Fitting a nanobody to a bacterial eL8-family protein

The surface this nanobody covered was made of two helical stretches, a short strand and the loops beside them, with greasy side chains set among charged ones. It belonged to a bacterial ribosomal protein eL8/eL30/eS12/Gadd45 domain-containing protein.

Target sequence: MNEAKIRTLLGLARRARKLAVGASAVEAHLRKQAIYLILLAEDAGANKERKLQNQLTSLQLKCPVIRYANKHDLGEILNHPDVAIIGVLDRHFADGIIMHAHFDGK

Starting nanobody: QVQLVESGGGLVQTGDSLRLSCAASGRTFGLQVMGWFRQAPGKERELVAAILVGGPLTYYADFAKGRFTISRDNAKNMLYLRMSSLKPEDTAVYYCAAATQIRGQRNPEKYDYWGQGTQVTVSS

Computed backbone of the complex, before any changes:
């Protein structure tokens, strides 16, 4: 995992208005098929994860989901209160985050 | 559960091409990653290529770049590996694998389902 590159990509995506922050924003953008990656905080709790999986199943979406950081850390990166769930609204930001989180650096 | 069945292996000559296929069946909706691994005698199982089920992102090991292509037919739950310019060092058992989580995807331990493998032998 390349933490520095992931934080940079999240910061750039935030400034470019390419993040859906929080469950309501994520749900709205899922219905529009505008999400290319979902980031779920490691401490987001089982209820939030279950709701997400139910939404994906109901909409028949195979959107990539990764667990990353915790709610506090995501909030710090995004200048928000604790953030449990983020949708990435741009394919290039999404692919970069996935690559540096789970394929790059062994 | 998910079942994976590989096909398309065999004995070929240096420079040949070969296409491996993997049929996925069962409760496949929850799959997020599929990939091909290989294991030569006396060596550890290593990732060849991986593909996200929900997106176009692909990954290739350095030895596979430019020679191998991973692809997927989502409607048929099929995974493919097209191998060209084959070399004797590509001789191995090739395994189809699938994971329900995107995490540590170069690590075989992170894949939940495995096929039985198909032998590829490349002779001089």

All structures and binding effects here were computed, and it would take experiments to confirm them. Residues are numbered sequentially along each chain, with no antibody numbering scheme.

At the start, the binder's CDR1 lay by target T57, K62 and V65. CDR2 covered target P64, R91, D95, I98, M99 and F103, while CDR3 ran along target H102. A script chose the swaps, and each trial was compared with the parent, meaning the best design up to that point.

1. With Q105L installed, the binder was predicted to be far inferior. In the parent, this CDR3 glutamine lay against target F103 and made a backbone-to-backbone hydrogen bond with target H102. Leucine could in principle do both, yet the variant had no reliable docked structure, so the contacts left the loss unexplained. The starting design remained the parent.

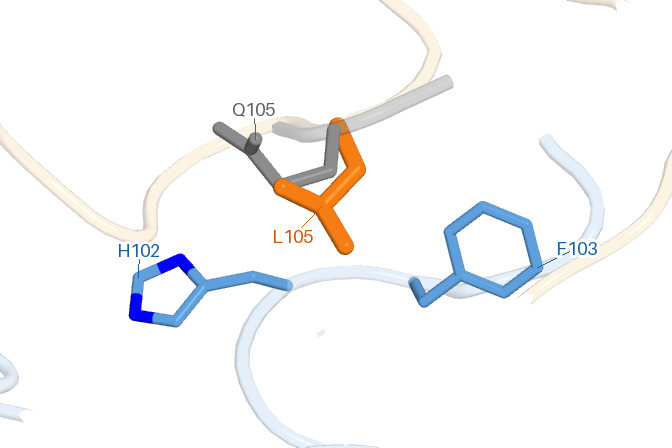
Q105L beside target H102 and F103, with the old side chain in gray, the new one in orange and target residues in blue. Here and below, any dashes link polar atoms that lie close in one sampled model; the description keeps to bonds found in a majority of the models.

2. For predicted binding, L57N/R106I was strongly detrimental. Binder L57 in CDR2 had rested on target D95, I98 and M99, and binder R106 in CDR3 on target F103 and K106. No dependable pose emerged. Polar asparagine may have been a poor cover for the greasy I98 and M99, but either swap could have been responsible, and both were dropped.

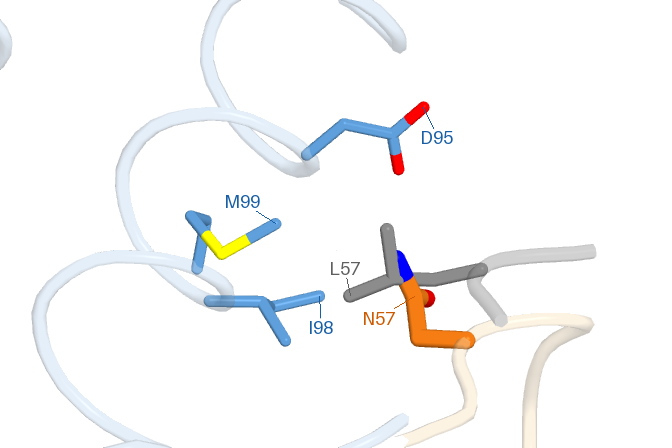
L57N with target D95, I98 and M99.

3. On this prediction, T28Q/F29G/V53L/Y59R made binding weaker. Binder positions 28 and 53 only grazed target K62, before and after. Glycine at 29 gave up the phenylalanine's hold on target T57 and K62, and arginine at 59 kept target F103 but lost M99. Although binder Q32 gained contact with target P64, CDR3 lost hydrogen bonds to target H102. Removing aromatic rings plausibly loosened the fit, and the parent stayed.

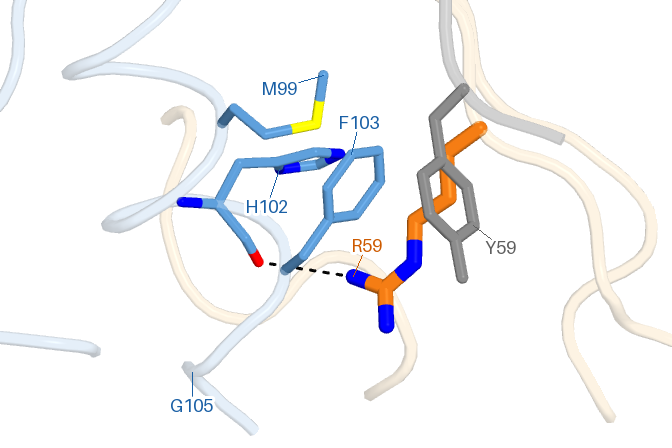
Y59R near target M99, H102, F103 and G105.

4. Carrying F29M/L52I, the binder was modelled as superior. Methionine in CDR1 still lay against target K62 and touched Q60 in place of T57. Isoleucine in CDR2 covered the same hydrophobic patch as leucine had, target P64, I98 and F103. Binder Q32 also gained a hydrogen bond to the backbone of target C63. The gain may have come from reshaping side chains while keeping them greasy, though neither swap was tested alone. This became the parent.

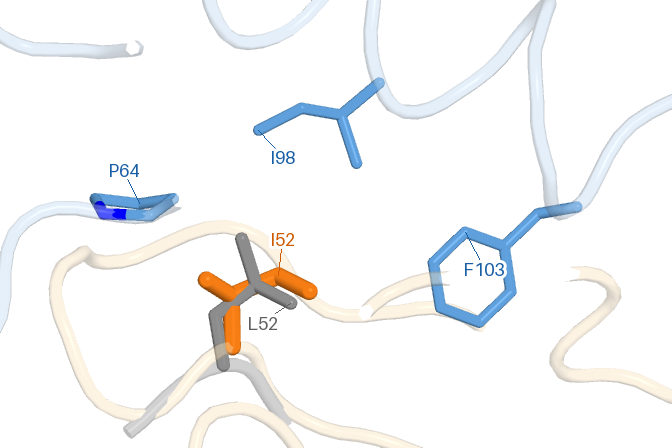
L52I against target P64, I98 and F103.

5. G54R/P56S/Y59F/I102F was computed to be highly detrimental to binding. In the parent, binder G54 skimmed target K62, P64 and R91, P56 leaned on R91, and Y59 covered M99 and F103. Binder I102 sat among target P64, I66 and H102. The variant could not be placed with confidence. An arginine near positive target residues and a bulky ring at 102 were both suspects, and nothing was kept.

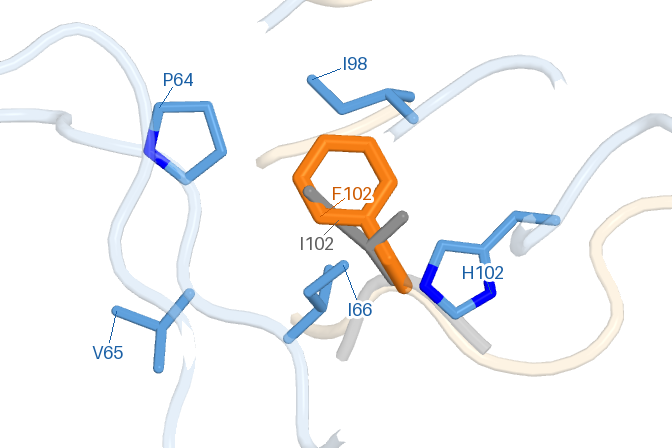
I102F among target P64, V65, I66, I98 and H102.

6. The prediction for Q32M/G55R/R103N/Q105E was much weaker binding. Binder R55 formed a salt bridge with target D95 and hydrogen-bonded to the backbone of target Y36, but came close to the like-charged R91. Methionine at 32 touched target K62 and lost the glutamine's hydrogen bonds to the target's C63 and V65 backbone. Binder N103 gained a backbone hydrogen bond to target H102, whereas E105 lost one along with its F103 contact. The new salt bridge apparently could not offset the losses, and the parent stood.

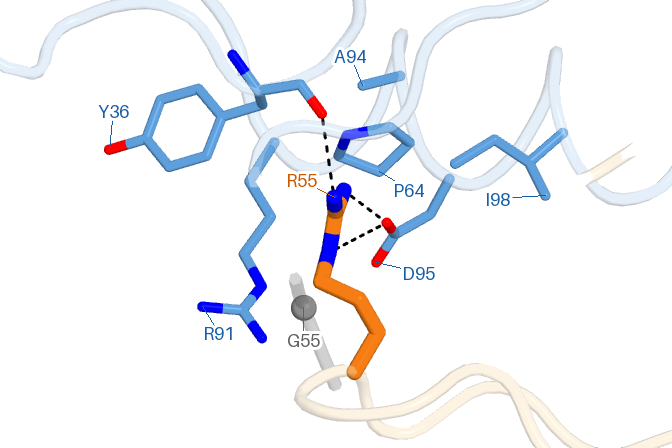
G55R with target Y36, P64, R91, A94, D95 and I98.

7. With G55T/G104L in place, the binder was expected to be far inferior. Binder G55 had only brushed target R91, while G104 in CDR3 made a backbone hydrogen bond to target H102. No convincing complex was found. Glycine allows close approaches and backbone angles that other residues resist, which may have mattered at 104, though the paired swap left that unproven. Both were discarded.

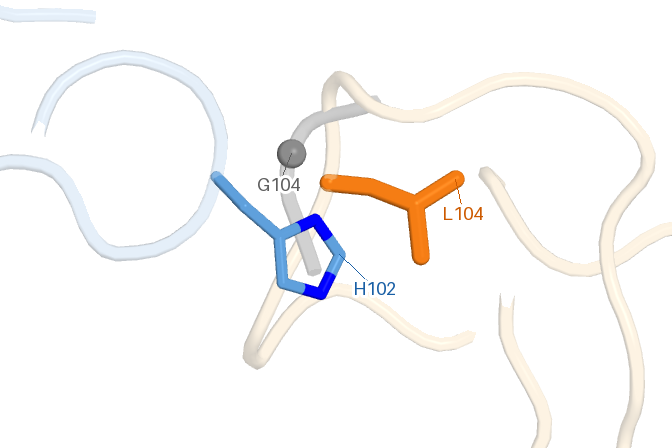
G104L next to target H102.

8. For modelled binding, I102M/R103I was also severely detrimental. Binder I102 had nestled against target P64, I66 and H102, with a backbone hydrogen bond to the histidine, and binder R103 lay on that same residue. The variant's placement was uncertain. A flexible methionine might have braced this part of CDR3 less well than a branched isoleucine, but the arginine was lost too. The parent was unchanged.

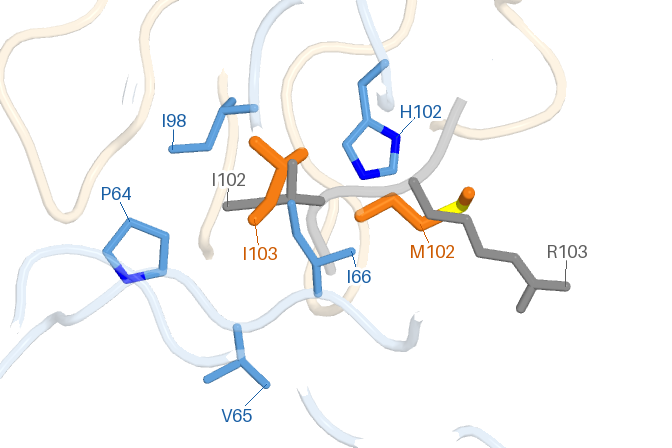
I102M/R103I by target P64, V65, I66, I98 and H102.

9. By the calculation, G104S/R106G made binding weaker. Serine at 104 lost the glycine's hydrogen bond and hardly reached target H102. Glycine at 106 gave up the arginine's contact with target F103 and its hydrogen bond to the target's G105 backbone. Binder V53 settled onto target K62, but binder I102 lost its hydrogen bond to H102, and CDR2 lost contacts with target D95 and M99. The loosening seemed to spread beyond CDR3, and the pair was not kept.

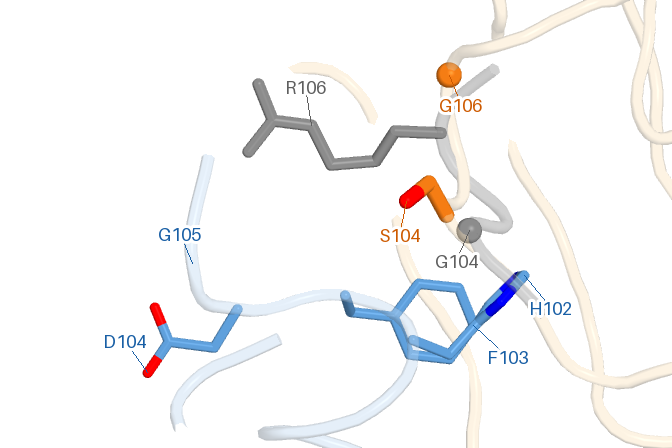
G104S/R106G alongside target H102, F103, D104 and G105.

10. With G30L/A50E installed, the binder was predicted to be superior. Leucine in CDR1 reached target Q53, where glycine had made no lasting contact. Glutamate in CDR2 kept the alanine's contact with target F103 and added packing and a hydrogen bond to H102, a natural pairing of carboxylate and histidine. Binder I52 also reached H102, while L57 and Y59 let go of target M99 and I102 lost its backbone hydrogen bond. Either swap could have driven the gain, and both entered the parent.

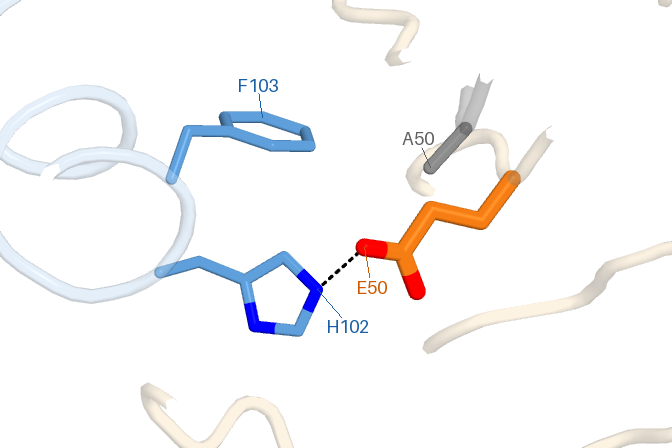
A50E beside target H102 and F103.

11. For binding to the target, I52Q/I102R was computed to be very detrimental. Both binder isoleucines had touched target P64 and H102, with I52 also covering I98 and F103, and I102 covering I66. The variant yielded no trustworthy pose. Pressing an amide and a positive charge onto this largely hydrophobic surface would probably cost them their water with little in return. The isoleucines stayed.

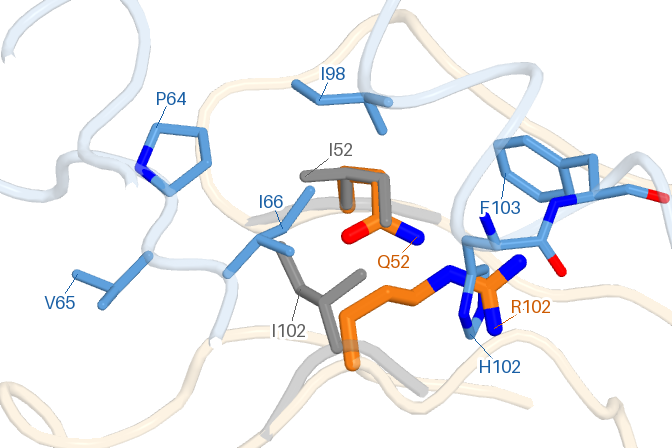
I102R/I52Q laid onto the parent's pose, with target P64, V65, I66, I98, H102 and F103.

12. On this prediction, G55S/Q105L/R106G/E109K made binding stronger. Binder Q105 had no stable contact in this parent, whereas leucine lay on target F103 and made a backbone-to-backbone hydrogen bond with H102. Glycine at 106 surrendered the arginine's packing on F103 and its hydrogen bonds to the target backbone. Binder S55 only brushed the target, and position 109 stayed out of contact. Q105L and R106G had appeared separately in losing trials, so their effects seemed to depend on context, perhaps with 105 taking over from 106. All four were carried forward.

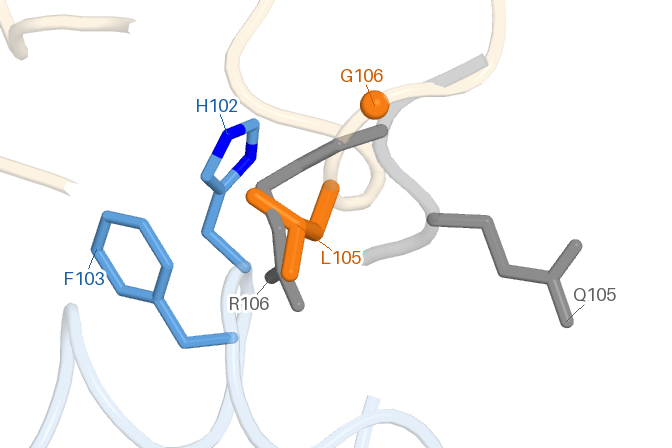
Q105L/R106G by target H102 and F103, with the old binder laid onto the new pose.

13. Given E50K/I52T, the binder was modelled as far inferior. Binder E50 had been hydrogen-bonded to target H102, and I52 had spanned target P64, I98, H102 and F103. No pose could be assigned with confidence. Lysine reversed the charge beside the histidine and threonine offered less hydrophobic surface, so either could have undermined CDR2. The parent was retained.

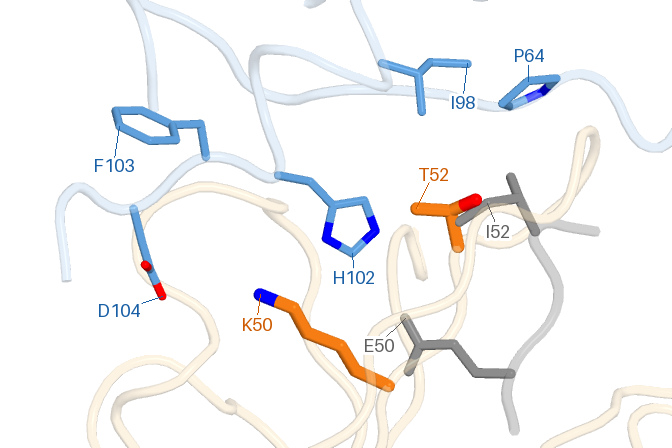
I52T/E50K near target P64, I98, H102, F103 and D104.

14. I52V/L105I was predicted to be detrimental to binding. Valine, one carbon shorter than isoleucine, still met target P64, I98 and F103 but no longer reached H102. Isoleucine at 105 kept the leucine's contacts, while binder E50 gained target F103 and binder P56 gained D95. The shorter reach at 52 was a plausible cause, though branching next to the backbone at 105 could also have hurt. Neither swap was adopted.

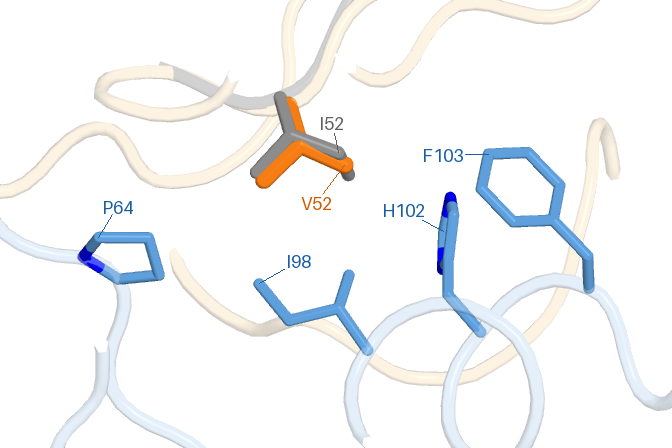
I52V facing target P64, I98, H102 and F103.

15. According to the model, L105H made binding stronger. Histidine preserved the backbone-to-backbone hydrogen bond with target H102 and the contact with F103, and it packed against H102 as well. Its neighbor, binder R103, gained a backbone hydrogen bond to H102. This swap came alone, so the credit was its own, probably because a flat ring suited the target's adjacent rings. It became the parent.

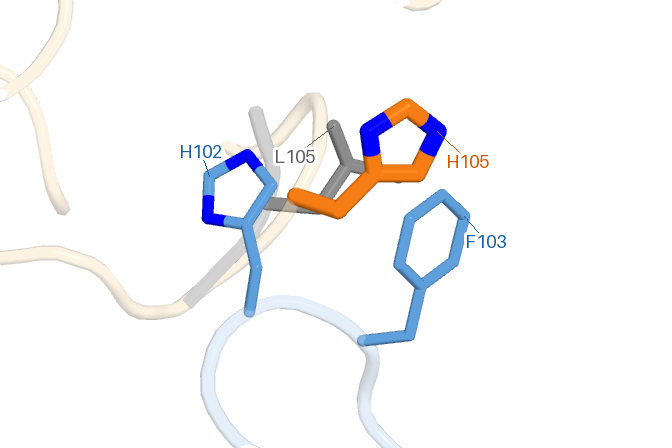
L105H against target H102 and F103.

16. With G104R/H105N installed, the binder was expected to be inferior. Both positions lost their backbone-to-backbone hydrogen bonds with target H102. The arginine only skimmed target A101, H102 and D104, and the asparagine lost the histidine's packing on H102 and F103. Binder Y59 picked up target K106, but CDR3 seemed to have eased away from the surface. The parent kept G104 and H105.

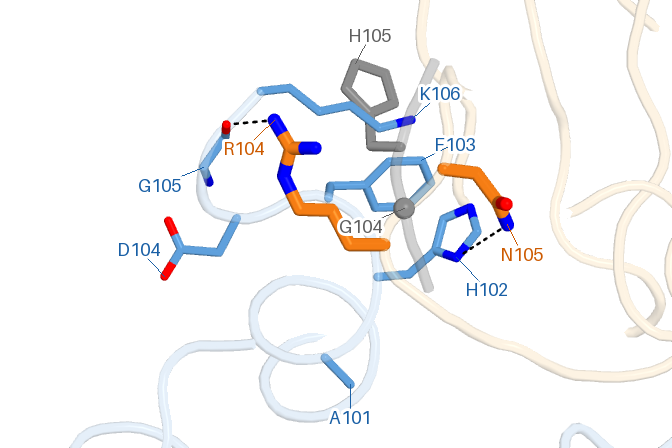
G104R/H105N with target A101, H102, F103, D104, G105 and K106.

17. For computed binding, Q32E was detrimental. Glutamate in CDR1 still touched target V65 and hydrogen-bonded to its backbone, but lost the glutamine's contact with P64. Framework residue N74 of the binder also lost its backbone hydrogen bond to target K62. The two side chains are nearly the same shape, which suggested that a negative charge suited this strand less well than a neutral amide. Glutamine stayed.

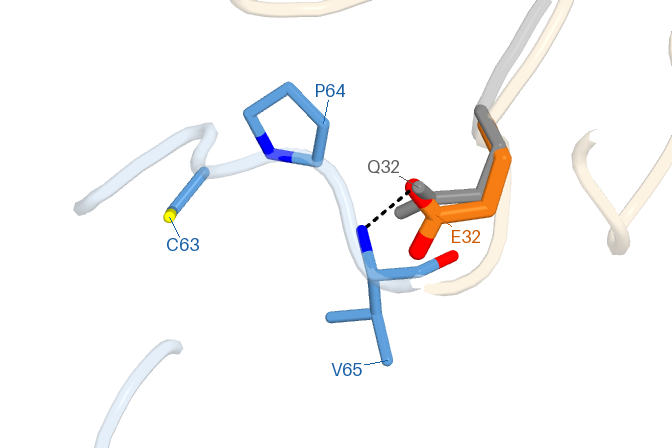
Q32E along target C63, P64 and V65.

18. On this prediction, Q32V made binding much weaker. Valine made only glancing contact with target P64 and V65, and the hydrogen bond to the V65 backbone disappeared. Binder I102 slipped off P64, and binder N74 and R103 lost their hydrogen bonds to target K62 and H102. New contacts from binder L57, I102 and G104 did not compensate. Valine was probably too short and too nonpolar for this spot, and the parent held.

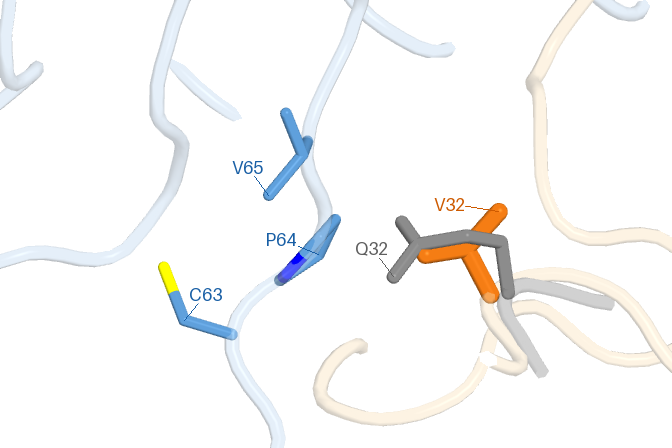
Q32V along target C63, P64 and V65.

The best design was the one from trial 15, carrying F29M/G30L/A50E/L52I/G55S/Q105H/R106G/E109K. It had a confidently modelled interface and was predicted to bind far better than the start.

Final nanobody: QVQLVESGGGLVQTGDSLRLSCAASGRTMLLQVMGWFRQAPGKERELVAEIIVGSPLTYYADFAKGRFTISRDNAKNMLYLRMSSLKPEDTAVYYCAAATQIRGHGNPKKYDYWGQGTQVTVSS

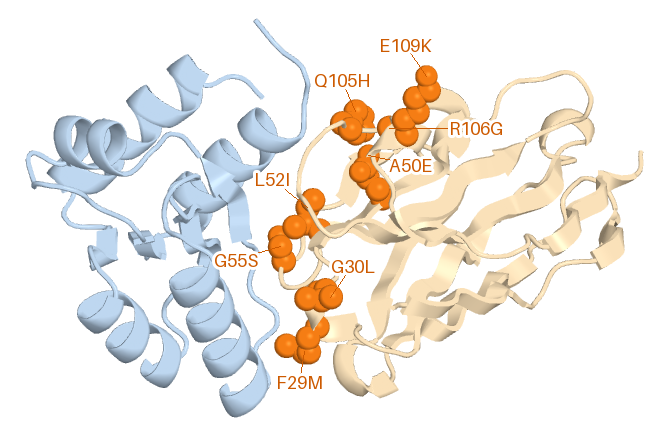
The whole final complex, with the target in pale blue, the binder in pale orange and side chains that differ from the start as orange spheres.

Taken together, the predictions favored a binder that closely surrounded target H102. Binder E50 hydrogen-bonded to it, the CDR3 backbone from 103 to 105 did likewise, and binder H105 and Y59 lay against both H102 and F103. Histidine at 105 outdid leucine in a direct comparison. Every variant that replaced G104 fared worse, though each also carried another swap.

On the hydrophobic patch of target P64, I66 and I98, the predictions favored isoleucine at binder 52 and 102, with L57 covering I98 and D95. Along the target strand they favored glutamine at binder 32, long, neutral and able to hydrogen-bond to the V65 backbone. Binder M29, V53, N74 and N77 completed the interface around target K62.

The clearest things to avoid, by these predictions, were an acid or a short greasy side chain at binder 32. Evidence from combined swaps also argued against polar or smaller residues at 52, a positive charge at 50 or 102, and added bulk at 104.